Scientist: The target is an endoglucanase from Acetivibrio cellulolyticus, or possibly one domain of it, and the binder is a nanobody.

Target sequence: MQTGFNLSIDTVEGNPGSSVVVPVKLSGISKNGISTADFTVTYDATKLEYISGDAGSIVTNPGVNFGINKESDGKLKVLFLDYTMSTGYISTDGVFANLNFNIKSSAAIGSKAEVSISGTPTFGDSTLTPVVAKVTNGAVNLE

Starting nanobody: QVQLVESGGGLVQPGRSLRLSCAASGYTDGLYYAAWYRQAPGKQRELVASILLPDTIHYADSVKGRFTISRDNGKNTVYLQMNSLKPEDTAVYYCNVGVRGYWGQGTQVTVSS

Co-folded model of the target and the binder:
């Protein structure tokens, strides 16, 4: 039902005291691809401890083009830039990043830890033209 | 009004060192992306070094082990330490910051006897 370019964070389930992976996905990528991405993820730091973020399978040359940094508890900056400035754009829908969290043992069963895009994400295609994303936020449901 | 000013270039003998600086005035978003490119006469501009967030640093094979990119976000400044310079490093060096590609005017580096 949803059309156009989308940035989505999955909703997943996990147990207090264990770890979980939250995928961040891109869909509706046009033939011009995605050459730049800059966005902020916020997460409920009262329930989740950030471990690491890995580039998803759609990310080209991730050792060079992809970076993620924890700015503070609950705040991650995520960046992608095709360093060739031409041919290294992302052309395939799929997982853009995998966010690895520990679920705090103190987190209440039956509660929800939100994982959301903060502010307006910035994307550009291979012609460096802005691409507007529809955002779908995610969460970790605690069971 | 973002302005990038490269400095630190010059004429040096092979085997010497130079340190390039790129001051990014008017840029307030933090230096999450910074890169140095170079262009020799008659050649295409090529990536020399890049830093994307603190943990992702890349160097061209021709400079790996000799050049080091760094940044000081407090001063909005990007650096390129160039050691063991060779004549083939002769080029105009450009800095690039920000996801939308702010560029400087370039600084000439000439390595010759």
């Amino acid at each position: 039902m949803q059309t156009g370019f989308n940035l989505s964070i999955d909703t997943v389930e996990g147990n207090p005291g264990s770890s979980v992976v939250v995928p961040v996905k891109l869909s509706g990528i046009s033939k011009n691809g995605i050459s730049t991405a800059d966005f902020t993820v916020t997460y409920d730091a009262t329930k989740l401890e950030y471990i690491s973020g890995d580039a998803g399978s759609i990310v080209t040359n991730p050792g060079v083009n992809f970076g993620i940094n924890k700015e503070s508890d609950g705040k991650l900056k995520v960046l992608f830039l095709d360093y060739t400035m031409s041919t290294g754009y992302i052309s395939t829908d799929g997982v853009f990043a995998n966010l690895n969290f520990n679920i705090k043992s103190s987190a209440a069963i039956g509660s929800k830890a939100e994982v959301s895009i903060s502010g307006t994400p910035t994307f550009g295609d291979s012609t460096l033209t802005p691409v507007v994303a529809k955002v779908t936020n995610g969460a970790v449901n605690l069971e | 009004q973002v302005q990038l000013v490269e400095s630190g270039g010059g004429l040096v003998q092979p085997g010497r060192s130079l340190r390039l600086s790129c001051a990014a005035s008017g840029y307030t978003d933090g230096l999450y992306y910074a890169a140095w490119y170079r262009q020799a006469p008659g050649k295409q501009r090529e990536l020399v070094a890049s830093i994307l967030l603190p943990d992702t640093i890349h160097y061209a094979d021709s400079v790996k082990g000799r050049f080091t990119i760094s940044r000081d976000n407090g001063k909005n400044t990007v650096y390129l330490q160039m050691n063991s310079l060779k004549p083939e490093d002769t080029a105009v060096y450009y800095c690039n910051v920000g996801v939308r590609g702010y560029w400087g005017q370039g600084t000439q580096v000439t390595v010759s006897s």

What is the site like?

Colleague: It spans strands and nearby loops, with the target's hydrophobic L79, L81, Y83 and M85 alongside its charged D38, E71 and K77. The nanobody meets it with all three CDR loops and some framework. Numbering is sequential along each chain, not by an antibody scheme. Every structure and effect on binding here is a computed best guess, not a measurement.

Scientist: I'd welcome your opinion on whether Y32M+Y33F pushes the binder's affinity up or down.

Colleague: Down, by prediction. In CDR1, Y32 hydrogen-bonds to target E71 and rests against K77 and L79, while Y33 meets target L81. The mutant has no reliable placement. Methionine lacks the hydroxyl for that bond, which may matter, but either mutation could be responsible.

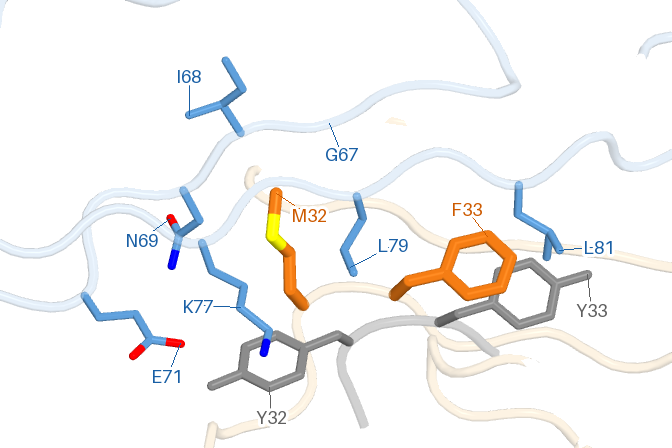
Y32M+Y33F near target E71, K77, L79 and L81, with old side chains gray, new ones orange and target residues blue. In every panel, a dashed line is a polar contact in that particular model; the discussion ignores those that don't recur across predictions.

Scientist: What is the expected binding outcome of L53D+H58W?

Colleague: Probably diminished binding. In CDR2, L53 lies against target G67, N69, K77 and L79, and H58 against target V64. No convincing complex emerges. Burying a charge beside target L79 may be costly, or the tryptophan may be too bulky.

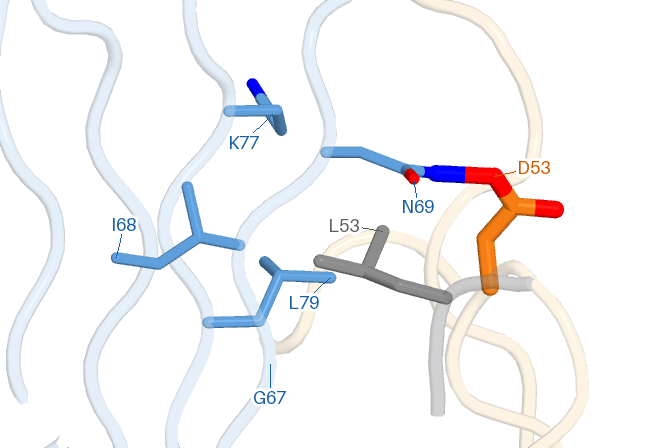
L53D beside target G67, N69, K77 and L79.

Scientist: Would L52A+G98S be a gain or a loss for binding?

Colleague: A predicted loss. Binder L52 covers target N65, F66, G67 and L79, whereas G98 in CDR3 has no lasting contact. The mutant's position is uncertain, but alanine would plausibly leave that patch uncovered.

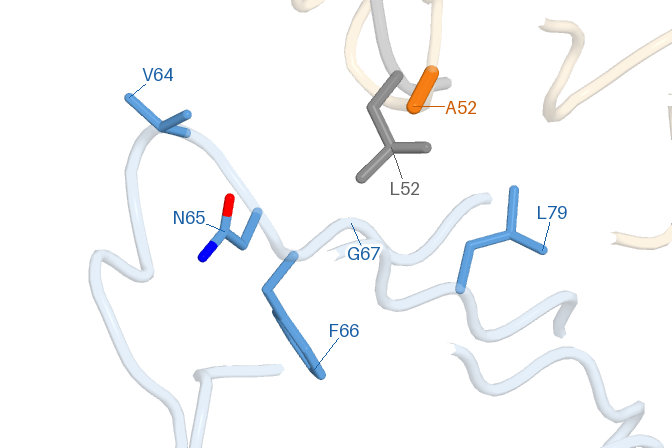
L52A beside target N65, F66, G67 and L79.

Scientist: Which direction does affinity move with L52V+V99T?

Colleague: Downward, as modelled. Valine shortens binder residue 52, and threonine adds polarity where the binder's V99 meets target T36, D38 and L79. Either could weaken hydrophobic packing, though there is no dependable structure to check.

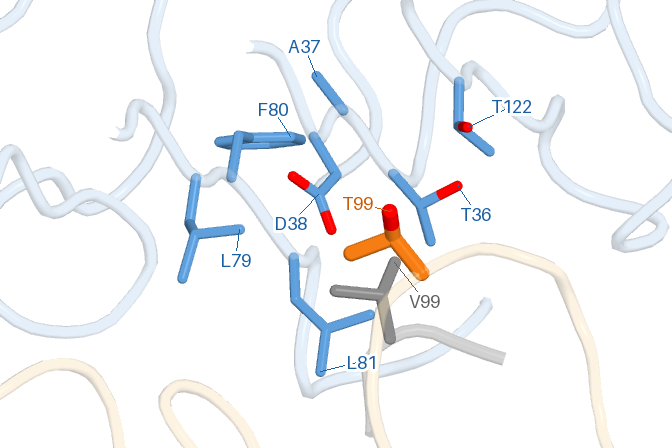
V99T near target T36, D38 and L79.

Scientist: Do you think T56V+R100Y pushes affinity up or down?

Colleague: Neither direction, the prediction suggests. Binder V56 touches target V64 as threonine does. In CDR3, Y100 settles against target T122 and P130, where arginine only grazes T122. However, binder Y37 loses its hydrogen bond to the target's Y83 backbone, and binder L52 and W103 lose some packing, so the changes may cancel. The starting nanobody remains the best design so far.

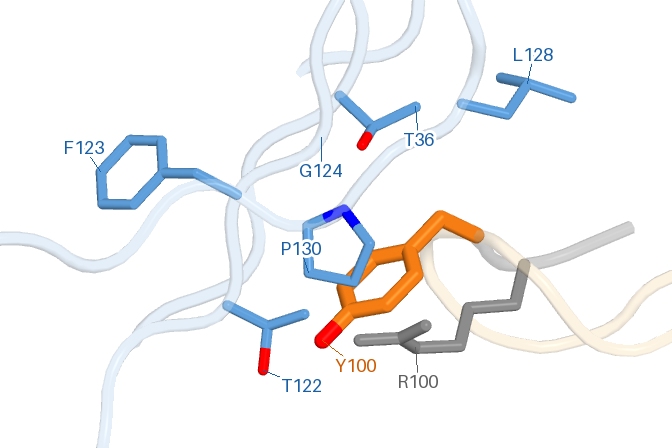
R100Y near target T122 and P130.

Scientist: What binding outcome do you expect from Y33D+L53F?

Colleague: Probably improved binding. Binder F53 keeps leucine's contacts and adds target I68. Binder D33 only brushes target L79, L81 and Y83, where tyrosine leans on L81. The phenyl ring may cover the strand better around target G67, which has no side chain, though less bulk at binder position 33 could also help. Both mutations carry forward.

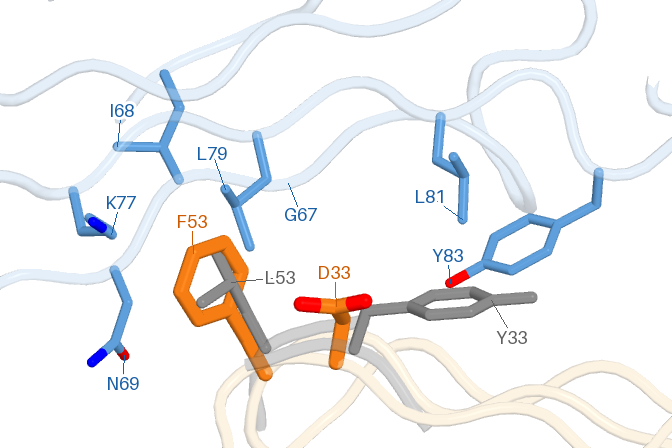
Y33D+L53F with target G67, I68, L79, L81 and Y83.

Scientist: Would F53Q+P54H be a gain or a loss?

Colleague: Neither one, as computed. Binder Q53 gives up some of the ring's packing but hydrogen-bonds to the target backbone at G67 and K77. Binder H54 hydrogen-bonds to target N69, which proline hardly reaches. Polar bonds seem to make up for lost packing. The best design so far keeps F53 and P54.

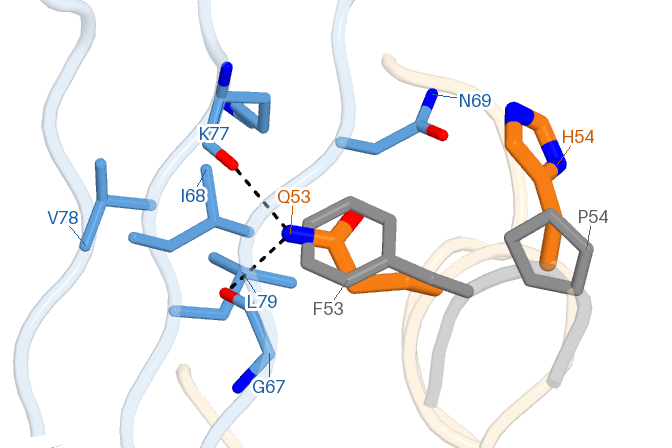
F53Q+P54H beside target G67, N69 and K77.

Scientist: Which way does affinity move with H58Y?

Colleague: Nowhere; it is predicted to stay put. Either ring rests on target V64, so tyrosine appears to add nothing, and the binder retains H58.

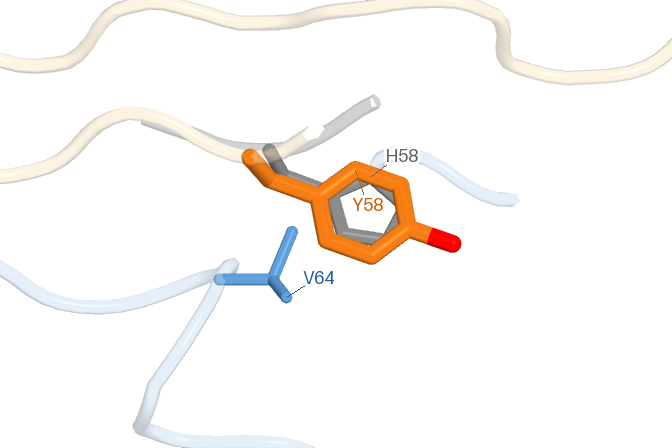
H58Y beside target V64.

Scientist: I'd welcome your view on whether D33V+L52Q sends affinity up or down.

Colleague: Far down, in the prediction. Binder D33 has only glancing contacts, but L52 sits against target F66, G67 and L79. The mutant finds no clear docking position. A polar amide may suit that hydrophobic patch poorly, although the valine's effect can't be separated.

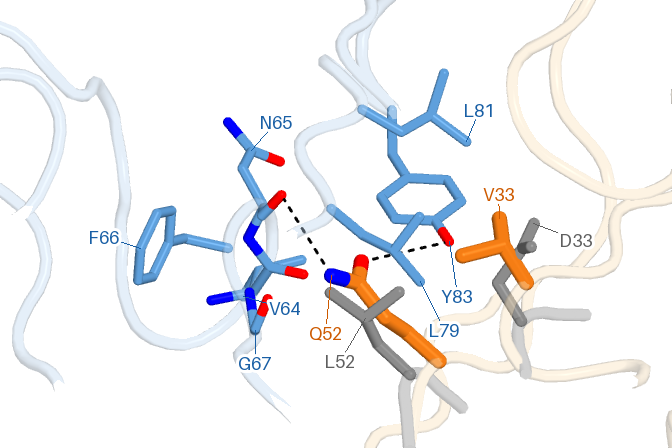
D33V+L52Q near target F66, G67, L79 and L81.

Scientist: What is the expected outcome of G30K?

Colleague: Probably improved binding. This CDR1 glycine has no consistent contact, while lysine just reaches target E71. Opposite charges may attract, but so faint a contact explains little, and binder V99 also leaves target T36. K30 joins the best design so far.

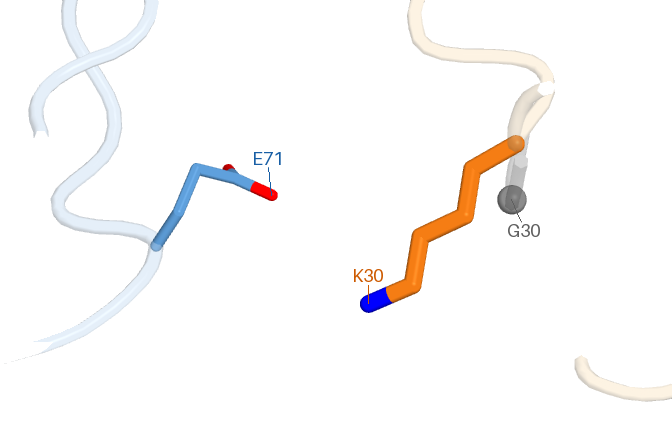
G30K near target E71.

Scientist: Would Y32R+T56I be a gain or a loss for binding?

Colleague: A predicted gain. Binder R32 replaces tyrosine's hydrogen bond to target E71 with a salt bridge, which may outweigh losing target L79 and lying near the positive K77. Binder I56 skims target G63, V64, F66 and G67, where threonine rests on V64. Elsewhere, binder D33 settles on target L81, and V99 shifts from target D38 and L79 to T36 and Y83. The mutations share the credit, and both are kept.

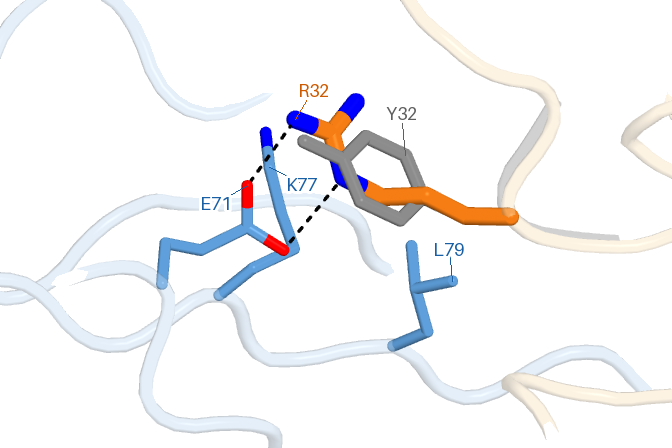
Y32R beside target E71, K77 and L79.

Scientist: Which direction does affinity take with D33Y+F53L?

Colleague: Steeply downward, as modelled. This restores two starting residues. Binder L53 holds only target L79, losing the ring's contacts with G67, I68, N69 and K77. Binder Y33 still meets target L81, but the binder's A35, S50 and V99 all come off target Y83. The D33 and F53 pair seems to help seat the wider interface.

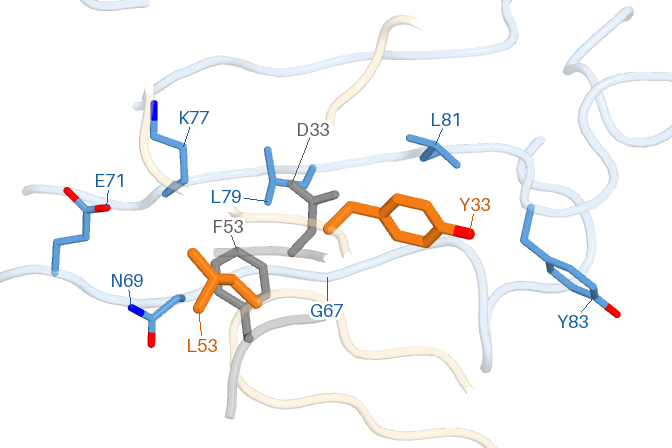
D33Y+F53L with target G67, N69, L79, L81 and Y83.

Scientist: In your opinion, does N96F+V99F push affinity up or down?

Colleague: Down, by a large predicted margin. In CDR3, F96 presses on target M85, which asparagine only grazes. Compared with valine, F99 gains target A37, D38 and L79 but loses D82, Y83 and M85. Binder R32 also switches its salt bridge from target E71 to D38. The added bulk may displace the binder, so new contacts need not mean a better fit.

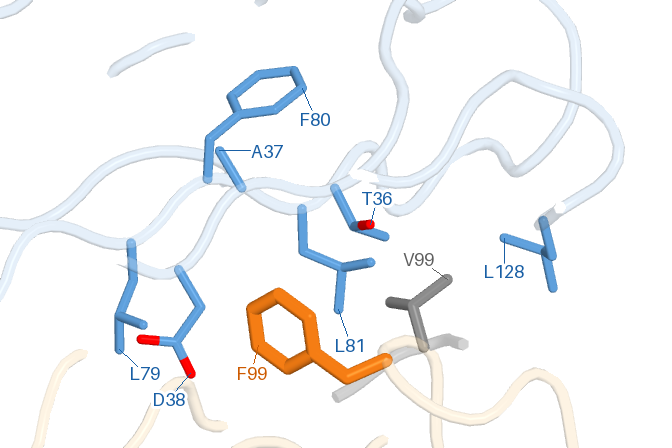
V99F among target T36, A37, D38, L79 and L81.

Scientist: What should we expect for binding from I56L+G98Q?

Colleague: Probably diminished binding. Binder L56 sits more firmly than isoleucine on target G63 and V64. Binder Q98 brushes target T36 and L81 as glycine does, plus D38, and R32 is no longer close to the charge of target K77. These contacts don't explain the loss.

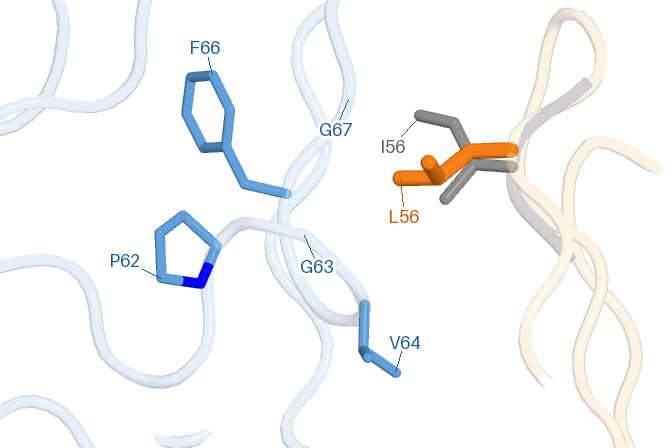
I56L near target G63 and V64.

Scientist: Is F53T+H58L a gain or a loss?

Colleague: A large predicted loss. It removes the binder's rings from the target's G67 to N69 stretch and from V64, and no trustworthy complex results. Threonine may be too short to offer either phenylalanine's coverage or glutamine's backbone bonds, though H58L may contribute.

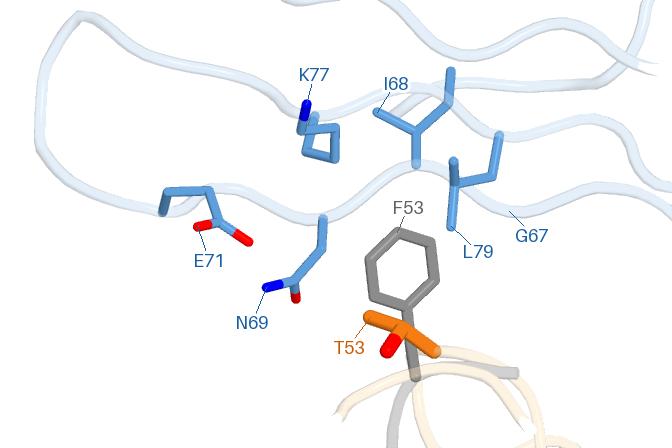
F53T, laid onto the earlier design's pose, near target G67, I68, N69 and L79.

Scientist: Where does affinity move with L52Y?

Colleague: Sharply downward, by prediction. Binder L52 fits against target F66 and L79, and this mutation alone leaves the nanobody without a reliable placement. Since the mutants with smaller or polar residues here also lose, I infer that the spot needs both leucine's size and its hydrophobicity.

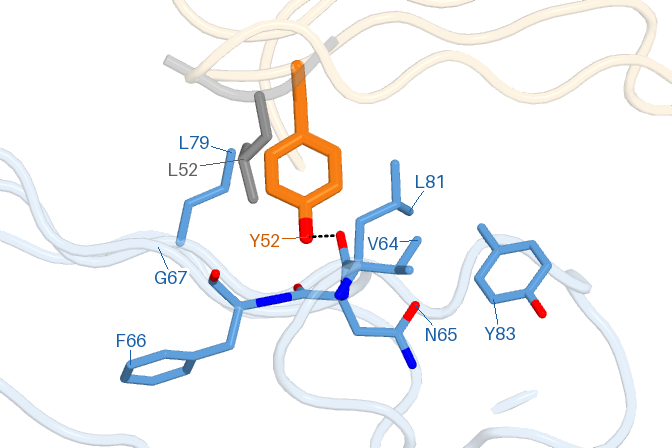
L52Y near target F66, G67 and L79.

Scientist: Would you say S50L+V99P pushes affinity up or down?

Colleague: Far down, as computed. In CDR2, S50 lies against target Y83, while binder V99 touches target T36, L81, D82, Y83 and M85. The mutant's arrangement is unresolved. Leucine might crowd target Y83, or proline might distort CDR3.

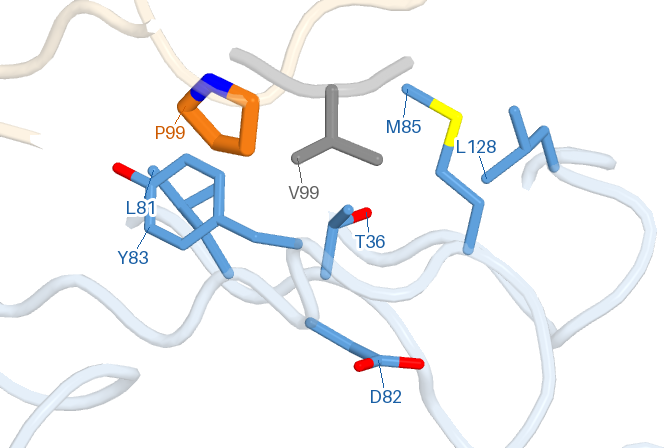
V99P, laid onto the earlier design's pose, near target T36, L81, Y83 and M85.

Scientist: What is the expected binding outcome of P54S+V97F?

Colleague: Probably improved binding. Neither position holds a stable target contact before or after, so the effect may come through loop shape. Binder R100 gains a salt bridge with target D38, V99 moves from target T36 and Y83 to D38, and binder L52 trades target L79 for Y83. Both mutations are kept.

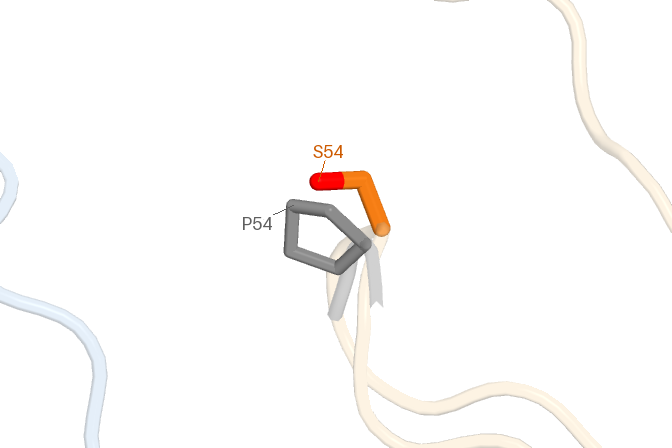
P54S, with no target residue close enough to be drawn.

Scientist: Which design is best overall?

Colleague: The one carrying G30K+Y32R+Y33D+L53F+P54S+T56I+V97F. It is predicted to bind far better than the start, with a confidently modelled interface.

Final sequence: QVQLVESGGGLVQPGRSLRLSCAASGYTDKLRDAAWYRQAPGKQRELVASILFSDIIHYADSVKGRFTISRDNGKNTVYLQMNSLKPEDTAVYYCNFGVRGYWGQGTQVTVSS

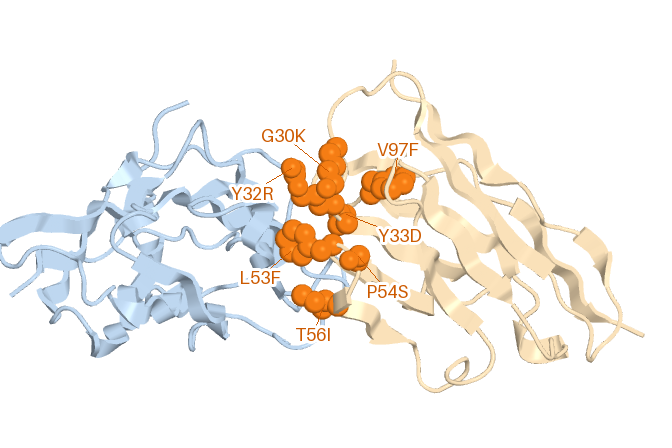
The whole final complex, with the target pale blue, the binder pale orange and side chains that differ from the start as orange spheres.

Scientist: So what does this target want from a binder?

Colleague: The predictions favor a closely fitted hydrophobic center. That means leucine at binder position 52 against target F66, phenylalanine at 53 across target G67 to N69 and L79, and a compact valine at 99 by target L81. Glutamine at 53 does about as well when paired with histidine at 54.

Around that center, they favor positive binder residues facing target acids: R32, and more loosely K30, toward E71, and R100 toward D38. The binder's D33 meets target L81, and histidine or tyrosine at 58 covers target V64. Binder A35, Y37, L47, S50 and W103 surround target Y83 and M85, though none is varied alone.

They disfavor tyrosine at binder position 52 most directly. Paired mutations also argue against shrinking 52 or making it polar, putting a short polar side chain at 53, and replacing valine at 99 with threonine, phenylalanine or proline.